The starting design is a 64-residue helical minibinder that rests its first and third helices against the target, a cyclophilin TM1367-like domain-containing protein. Nothing here has been measured: all structures and all effects on binding are computed predictions.

Target sequence: MKITIAIEDEEFAATFTKEFSPKTVEKIVDSLPIESEVMTWGDEVYFDIPVEMEEENAKETVSKGDLGYWPAGRTLCIFYGKTPLSESEENIIPASAVNIVGRIAEPDRLKRIDPKGGERIRVSEWY

Starting binder sequence: SHMARLKALLRNPGSDPAEMREVILEFRAAVREELAGSTDPEERRWLEELINFLDHALGKVDAQ

Co-folded model of the target and the binder:
């Protein structure tokens, strides 16, 4: 499913995929549009979403451009580089295992924007 | 490590909220101590972000 992620005035193309966490993806899609507030942790944006879901094929490592759902935090996460736990961009380590739900286009542009926390974020279907 | 203890508790749905709160507060205290001694701006930014993460986690525990 094609979606738009807007951080303030910056829009990003993204996709949800059911390959890894189909039940999590279905719950997120049923909650669209989502408006929330950015938090950061290294080159990771995370934000609260109105979804309760347990681990579903959760991954301990992620790739640049991954979208993940963190069950304990009830947050959607965008990984665009190293977290403070990561030794390299080739092996990004989230704070806790995440259900992989999709990908964002242009993660390097997100890194150049360098969100500080507190930005408005909106996730919606792409039209 | 503090992070490993916290990860284990957060992944266990039966975790005691009082234990989770104690682990979060201990970890936060350790991070604050490290921040007080840090002069590298990038390290300081990451330590502050970690404090924010722990405060977010604490809020989830307290909402139960």
């Amino acid at each position: 499913m094609k979606i738009t992620i807007a951080i303030e005035d910056e829009e990003f193309a993204a996709t949800f995929t059911k390959e890894f966490s189909p039940k999590t993806v279905e719950k997120i899609v049923d909650s669209l549009p989502i408006e929330s507030e950015v938090m950061t942790w290294g080159d990771e944006v995370y934000f609260d979403i109105p979804v309760e879901m347990e681990e579903e094929n959760a991954k301990e490592t992620v790739s640049k451009g991954d979208l993940g759902y963190w069950p304990a935090g009830r947050t959607l996460c965008i990984f665009y580089g190293k977290t403070p736990l990561s030794e390299s961009e080739e092996n990004i380590i989230p704070a806790s295992a995440v259900n992989i739900v999709g990908r964002i286009a242009e993660p390097d542009r997100l890194k150049r924007i360098d969100p500080k926390g507190g930005e408005r974020i909106r996730v919606s279907e792409w039209y | 490590s503090h992070m490993a203890r916290l990860k284990a508790l957060l992944r266990n749905p039966g975790s005691d909220p009082a234990e989770m709160r104690e682990v979060i507060l201990e970890f936060r205290a350790a991070v604050r101590e490290e921040l007080a001694g840090s002069t590298d701006p990038e390290e300081r930014r990451w330590l502050e972000e970690l404090i924010n993460f722990l405060d977010h986690a604490l809020g989830k525990v307290d909402a139960q």

Binder helix 3 runs across the target, from R45 beside target D114, through E49, F53 and H56 near the target's strands, to K60 beside target D48. Helix 1 adds packing through M3, K7 and L10, while its R11 forms salt bridges with target E55 and E60. This design is the first running best.

## Variant 1: position 49

The mutation is E to T at position 49, in helix 3. The glutamate lies against target T40 and W41 and hydrogen-bonds to T40 and the G42 backbone. Predicted binding strength is far lower than for the running best. The variant cannot be placed reliably on the target, perhaps because short, branched threonine cannot reproduce the glutamate's hydrogen bonds.

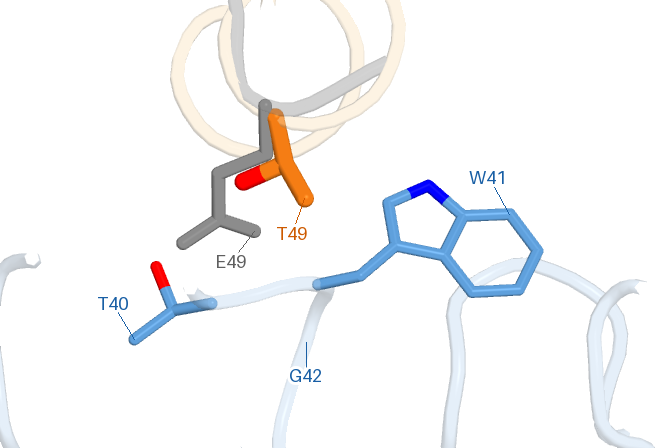
E to T at position 49, overlaid on the earlier pose, with the old side chain gray, the new one orange and target T40, W41 and G42 blue. Only one of the repeated predictions is pictured each time, with dashes for its possible hydrogen bonds; the text follows the consensus of the predictions, so the two can differ.

## Variant 2: position 50

L to T at position 50 replaces a helix 3 leucine that only grazes target W41. The mutation greatly strengthens the modelled interaction and is carried forward. Threonine hydrogen-bonds to W41, so the gain probably comes from turning a marginal nonpolar contact into a specific polar one.

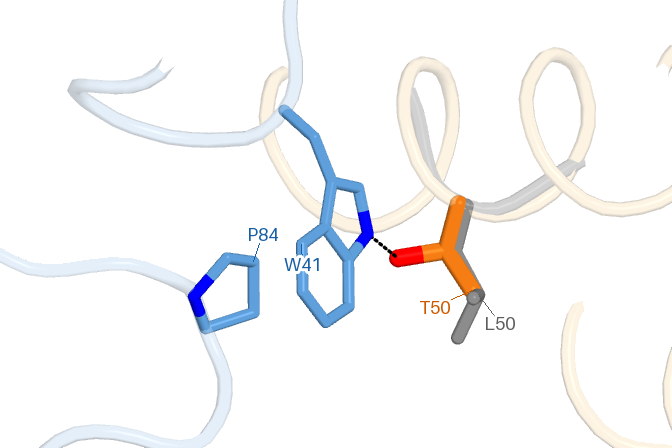
L to T at position 50, with target W41 and P84.

## Variant 3: position 56

H to K at position 56 replaces a helix 3 ring that contacts target M39 and G73 and hydrogen-bonds to D48. It is predicted to render the binder far less potent at binding than the running best. No dependable bound arrangement emerges. Although lysine could in principle pair with D48, its flexible chain may fill this site less well than a ring.

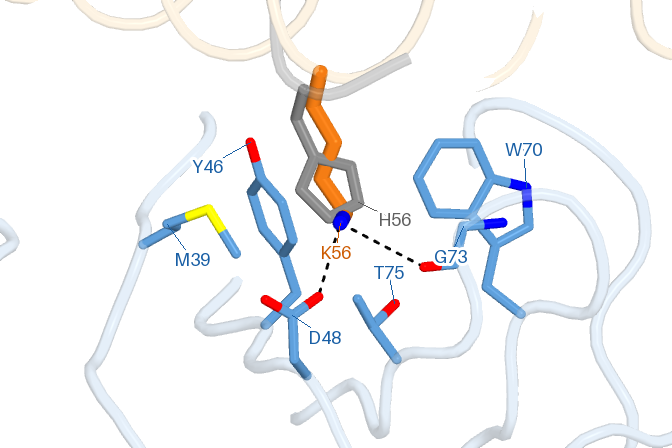
H to K at position 56, with target M39, Y46, D48, W70, G73 and T75.

## Variant 4: positions 45, 49 and 52

Helix 3 receives R to M at position 45, E to A at position 49 and N to D at position 52. Binder R45 pairs with target D114, E49 bonds to target T40 and G42, and N52 brushes target Y46. Computed binding strength falls far below that of the running best. The binder's placement becomes uncertain. Lost polar contacts are a plausible cause, but the mutations' effects cannot be separated here.

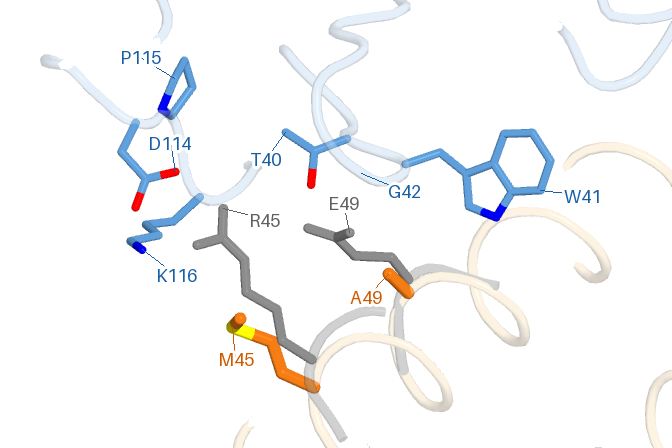
E to A at position 49 and R to M at position 45, with target T40 to G42 and D114 to K116.

## Variant 5: position 45

R to M at position 45 now appears alone. The arginine forms a salt bridge with target D114 and a hydrogen bond to the P115 backbone, though it lies near the positive target K116. The mutation greatly weakens the predicted interaction. Methionine finds no lasting contact, suggesting that arginine's bonds to this loop outweigh any repulsion from K116.

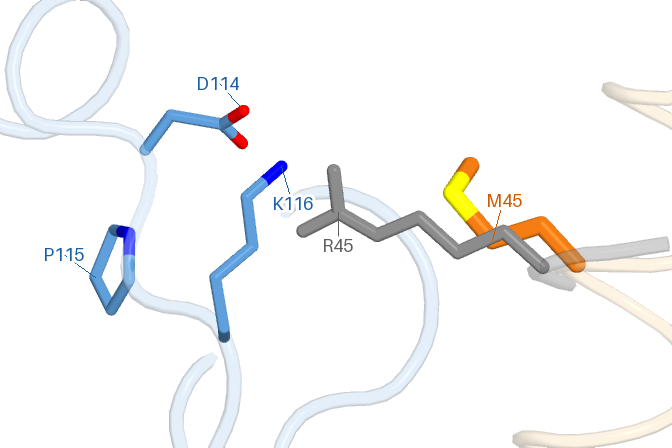
R to M at position 45, with target D114, P115 and K116.

## Variant 6: positions 11, 49 and 52

This variant combines R to K at position 11, E to I at position 49 and N to V at position 52. The original residues respectively pair with target E55 and E60, bond to target T40 and G42, and skim target Y46. The combination is expected to make the binder far less potent at binding. Its bound position is unresolved. Isoleucine's inability to form side-chain hydrogen bonds may contribute, although no mutation is isolated.

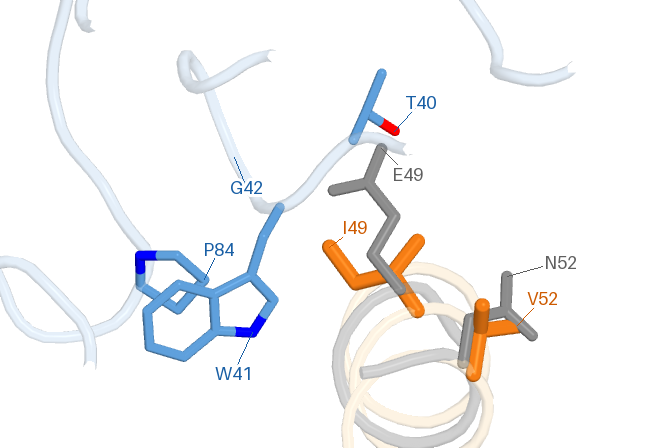
E to I at position 49 and N to V at position 52, with target T40, W41, G42 and P84.

## Variant 7: position 53

F to Y at position 53 adds a hydroxyl to a helix 3 ring resting on target W70 and A95. Modelled binding strength is far lower than for the running best. Tyrosine keeps those partners and adds target W41 and Y46, while binder H56 gains contacts and takes over from K60 in bonding to the target G73 backbone. These contacts do not explain the loss, though burying a hydroxyl may be costly.

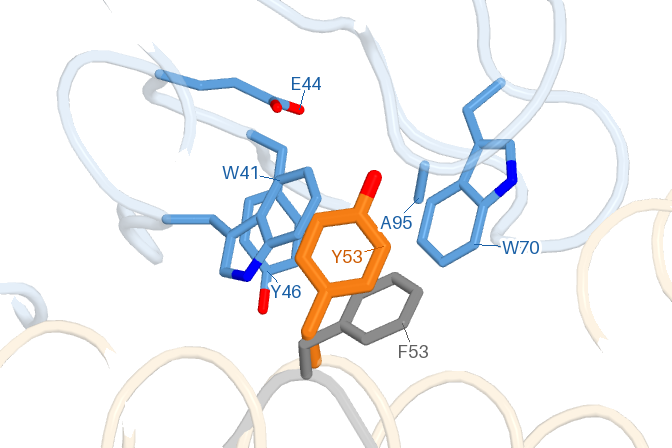
F to Y at position 53, with target W41, E44, Y46, W70 and A95.

## Variant 8: position 60

K to E at position 60 reverses a charge late in helix 3, where lysine pairs with target D48 and bonds to the G73 backbone. The mutation weakens the predicted interaction. Glutamate still touches G73 and gains a salt bridge with target R74, but this apparently fails to offset the lost bonds and the negative charge placed beside D48.

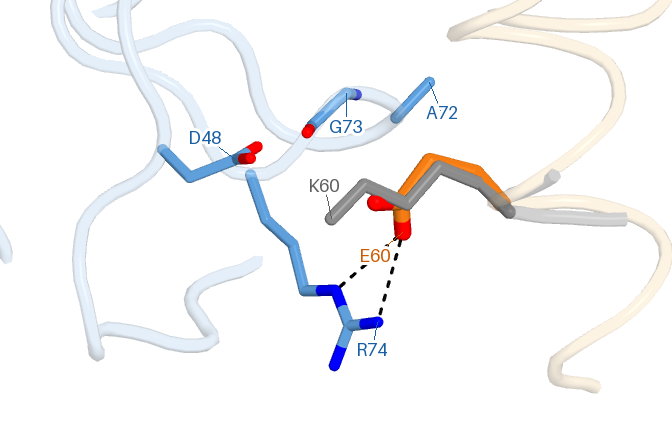
K to E at position 60, with target D48, A72, G73 and R74.

## Variant 9: positions 7, 56 and 57

The mutations are K to R at position 7, H to F at position 56 and A to V at position 57. In helix 1, K7 touches target A95; in helix 3, H56 meets target M39, D48 and G73, while A57 has no consistent partner. Together they are predicted to render the binder more potent at binding, and all three are carried forward.

Binder R7 adds a salt bridge with target E60 and bonds to the P94 and A95 backbones. F56 gives up the hydrogen bond to target D48 but nestles among M39, Y46, D48, W70, G73 and T75, and binder V57 reaches W70. Fuller nonpolar packing may explain the gain, though no single mutation can be credited.

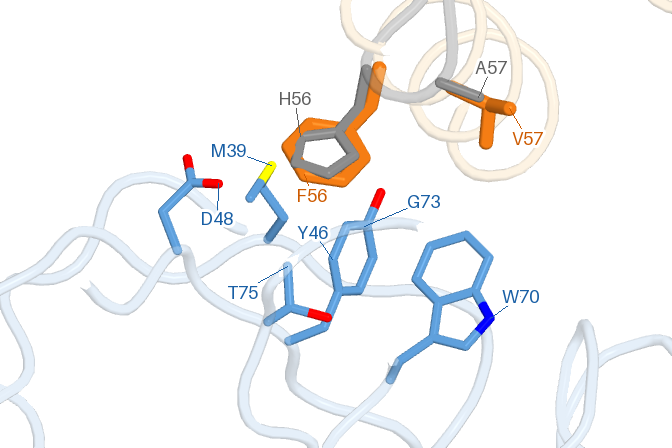
H to F at position 56 and A to V at position 57, with target M39, Y46, D48, W70, G73 and T75.

## Variant 10: position 56

F to V at position 56 exchanges the ring seated among target M39, Y46, W70 and their neighbours for a smaller side chain. Predicted binding strength is far lower than for the running best. Valine makes only glancing contact with M39 and Y46, suggesting that the site needs a ring's size and shape, which hydrophobicity alone cannot replace.

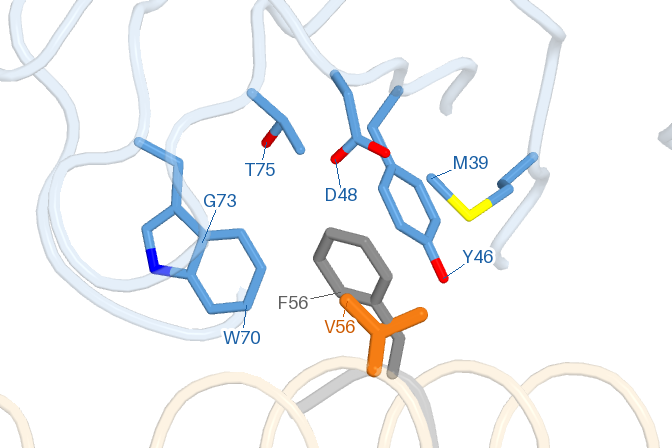
F to V at position 56, with target M39, Y46, D48, W70, G73 and T75.

## Variant 11: position 49

E to S at position 49 shortens the side chain lying along target T40, W41 and G42. The mutation weakens the computed interaction. Serine retains the W41 contact and the G42 backbone bond but loses T40, a likely cause of the decline. Elsewhere, binder M3, R7 and W46 gain packing, while R7 loses its bond to target P94 and V57 leaves target W70.

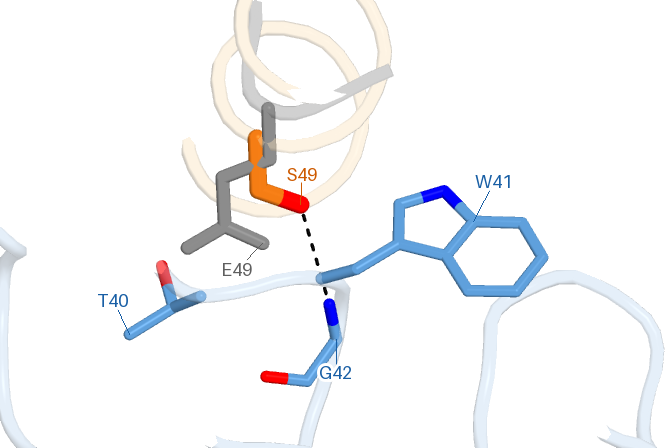
E to S at position 49, with target T40, W41 and G42.

## Variant 12: position 60

K to A at position 60 removes the amine that engages target D48 and the G73 backbone. The binder is expected to bind less potently than the running best. Alanine only brushes target A72. Since a neutral replacement also suffers, lysine's own bonds probably contribute.

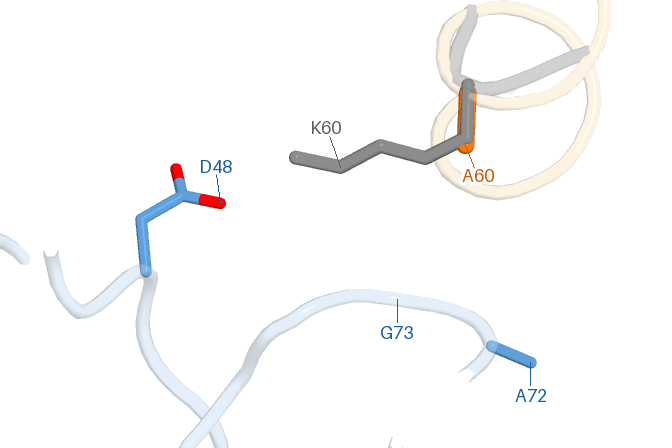
K to A at position 60, with target D48, A72 and G73.

## Variant 13: position 53

F to G at position 53 removes a ring that, in the running best, contacts target W41, W70 and A95. Predicted binding strength is about level with the running best, which is retained. Glycine scarcely reaches target Y46, and binder L10 gains contact with target A72. The contacts do not readily explain this tolerance; the ring may contribute less than its packing suggests.

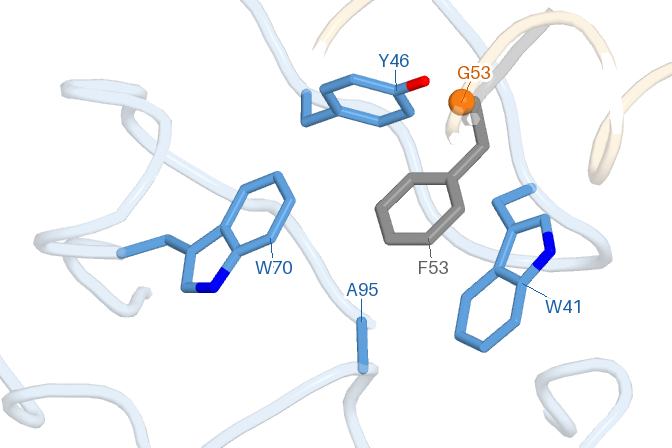
F to G at position 53, with target W41, Y46, W70 and A95.

## Variant 14: position 7

R to V at position 7 replaces the helix 1 arginine that bonds to target E60 and the P94 and A95 backbones. The mutation strengthens the modelled interaction and is carried forward. Valine sits against target S96, while binder M3 gains contact with target W41 and binder L10 with target W70. The compact side chain may let helix 1 settle better, and arginine's polar bonds may scarcely have repaid the cost of shedding water.

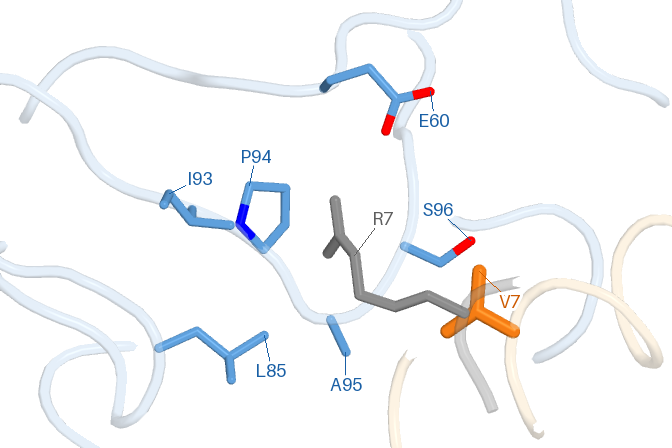
R to V at position 7, with target E60, L85 and I93 to S96.

## Variant 15: position 53

F to N at position 53 puts an amide in place of the ring against target W70 and A95. It is predicted to leave the binder less potent at binding. Asparagine touches target W41 and hydrogen-bonds to Y46 and the T40 backbone. Helix 1 contacts also shift, with binder R11 gaining backbone bonds but losing its salt bridge to target E55. As with tyrosine, burying a polar group may cost more than it returns.

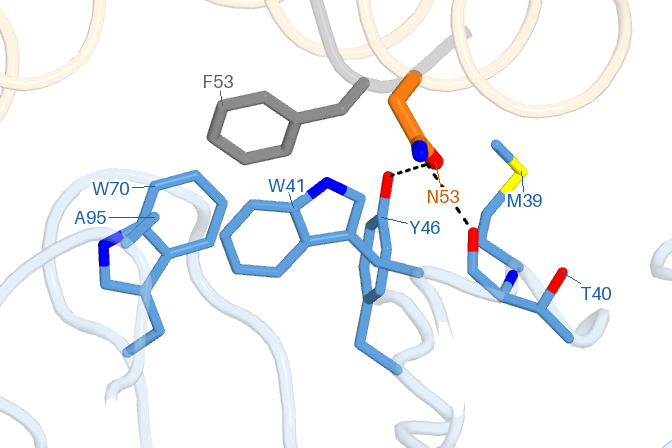
F to N at position 53, with target M39, T40, W41, Y46, W70 and A95.

## Variant 16: position 50

T to L at position 50 restores the starting residue where threonine hydrogen-bonds to target W41. Computed binding strength is far lower than for the running best. Leucine again only grazes W41, supporting the inference that the hydrogen bond matters in this later background too.

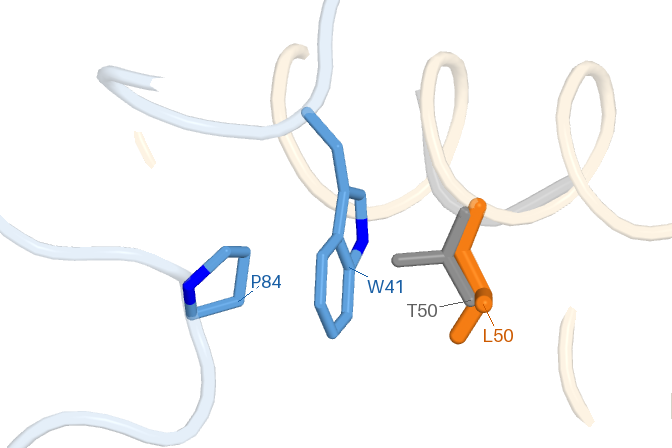
T to L at position 50, with target W41 and P84.

## Variant 17: position 49

E to Q at position 49 neutralizes the side chain beside target T40, W41 and G42 while preserving its length. The mutation weakens the predicted interaction. Glutamine keeps the same contacts, so these do not explain the difference; a charged carboxylate may simply accept stronger hydrogen bonds.

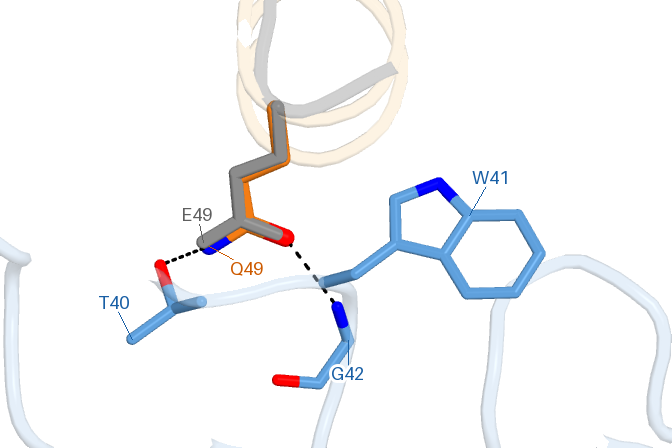
E to Q at position 49, with target T40, W41 and G42.

## The final design and the target's preferences

The overall best is variant 14, which is predicted to bind far more strongly than the starting design. It carries K to V at position 7, L to T at position 50, H to F at position 56 and A to V at position 57.

Final binder sequence: SHMARLVALLRNPGSDPAEMREVILEFRAAVREELAGSTDPEERRWLEETINFLDFVLGKVDAQ

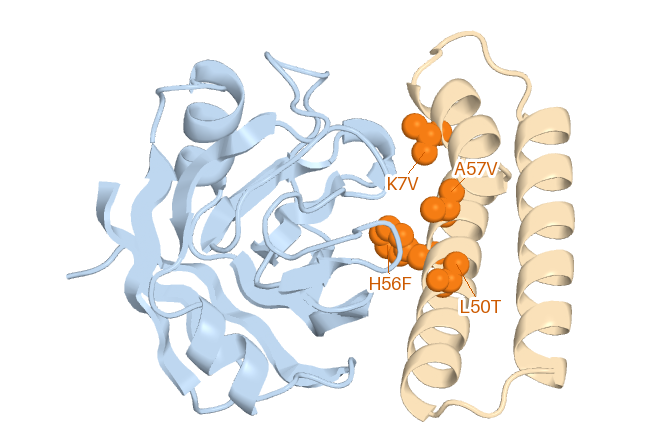
The final complex, with the target pale blue, the binder pale orange and side chains that differ from the start as orange spheres.

The predictions favor a binder whose helix 3 carries specific polar anchors: arginine at 45 for target D114 and P115, glutamate at 49 for target T40 and G42, threonine at 50 for target W41, and lysine at 60 for target D48 and G73. They also favor a ring at 56, with phenylalanine filling the site around target M39, Y46 and W70. On helix 1, compact valine is preferred to arginine at 7. Binder M3, L10, R11, W46 and V57 also contact the target, but none is tested alone.

The predictions argue against shortening or neutralizing binder E49, removing the positive side chains at 45 or 60, returning to leucine at 50, or placing lysine or valine at 56. Position 53 accepts phenylalanine or even glycine, whereas polar tyrosine and asparagine lower predicted binding despite making new contacts.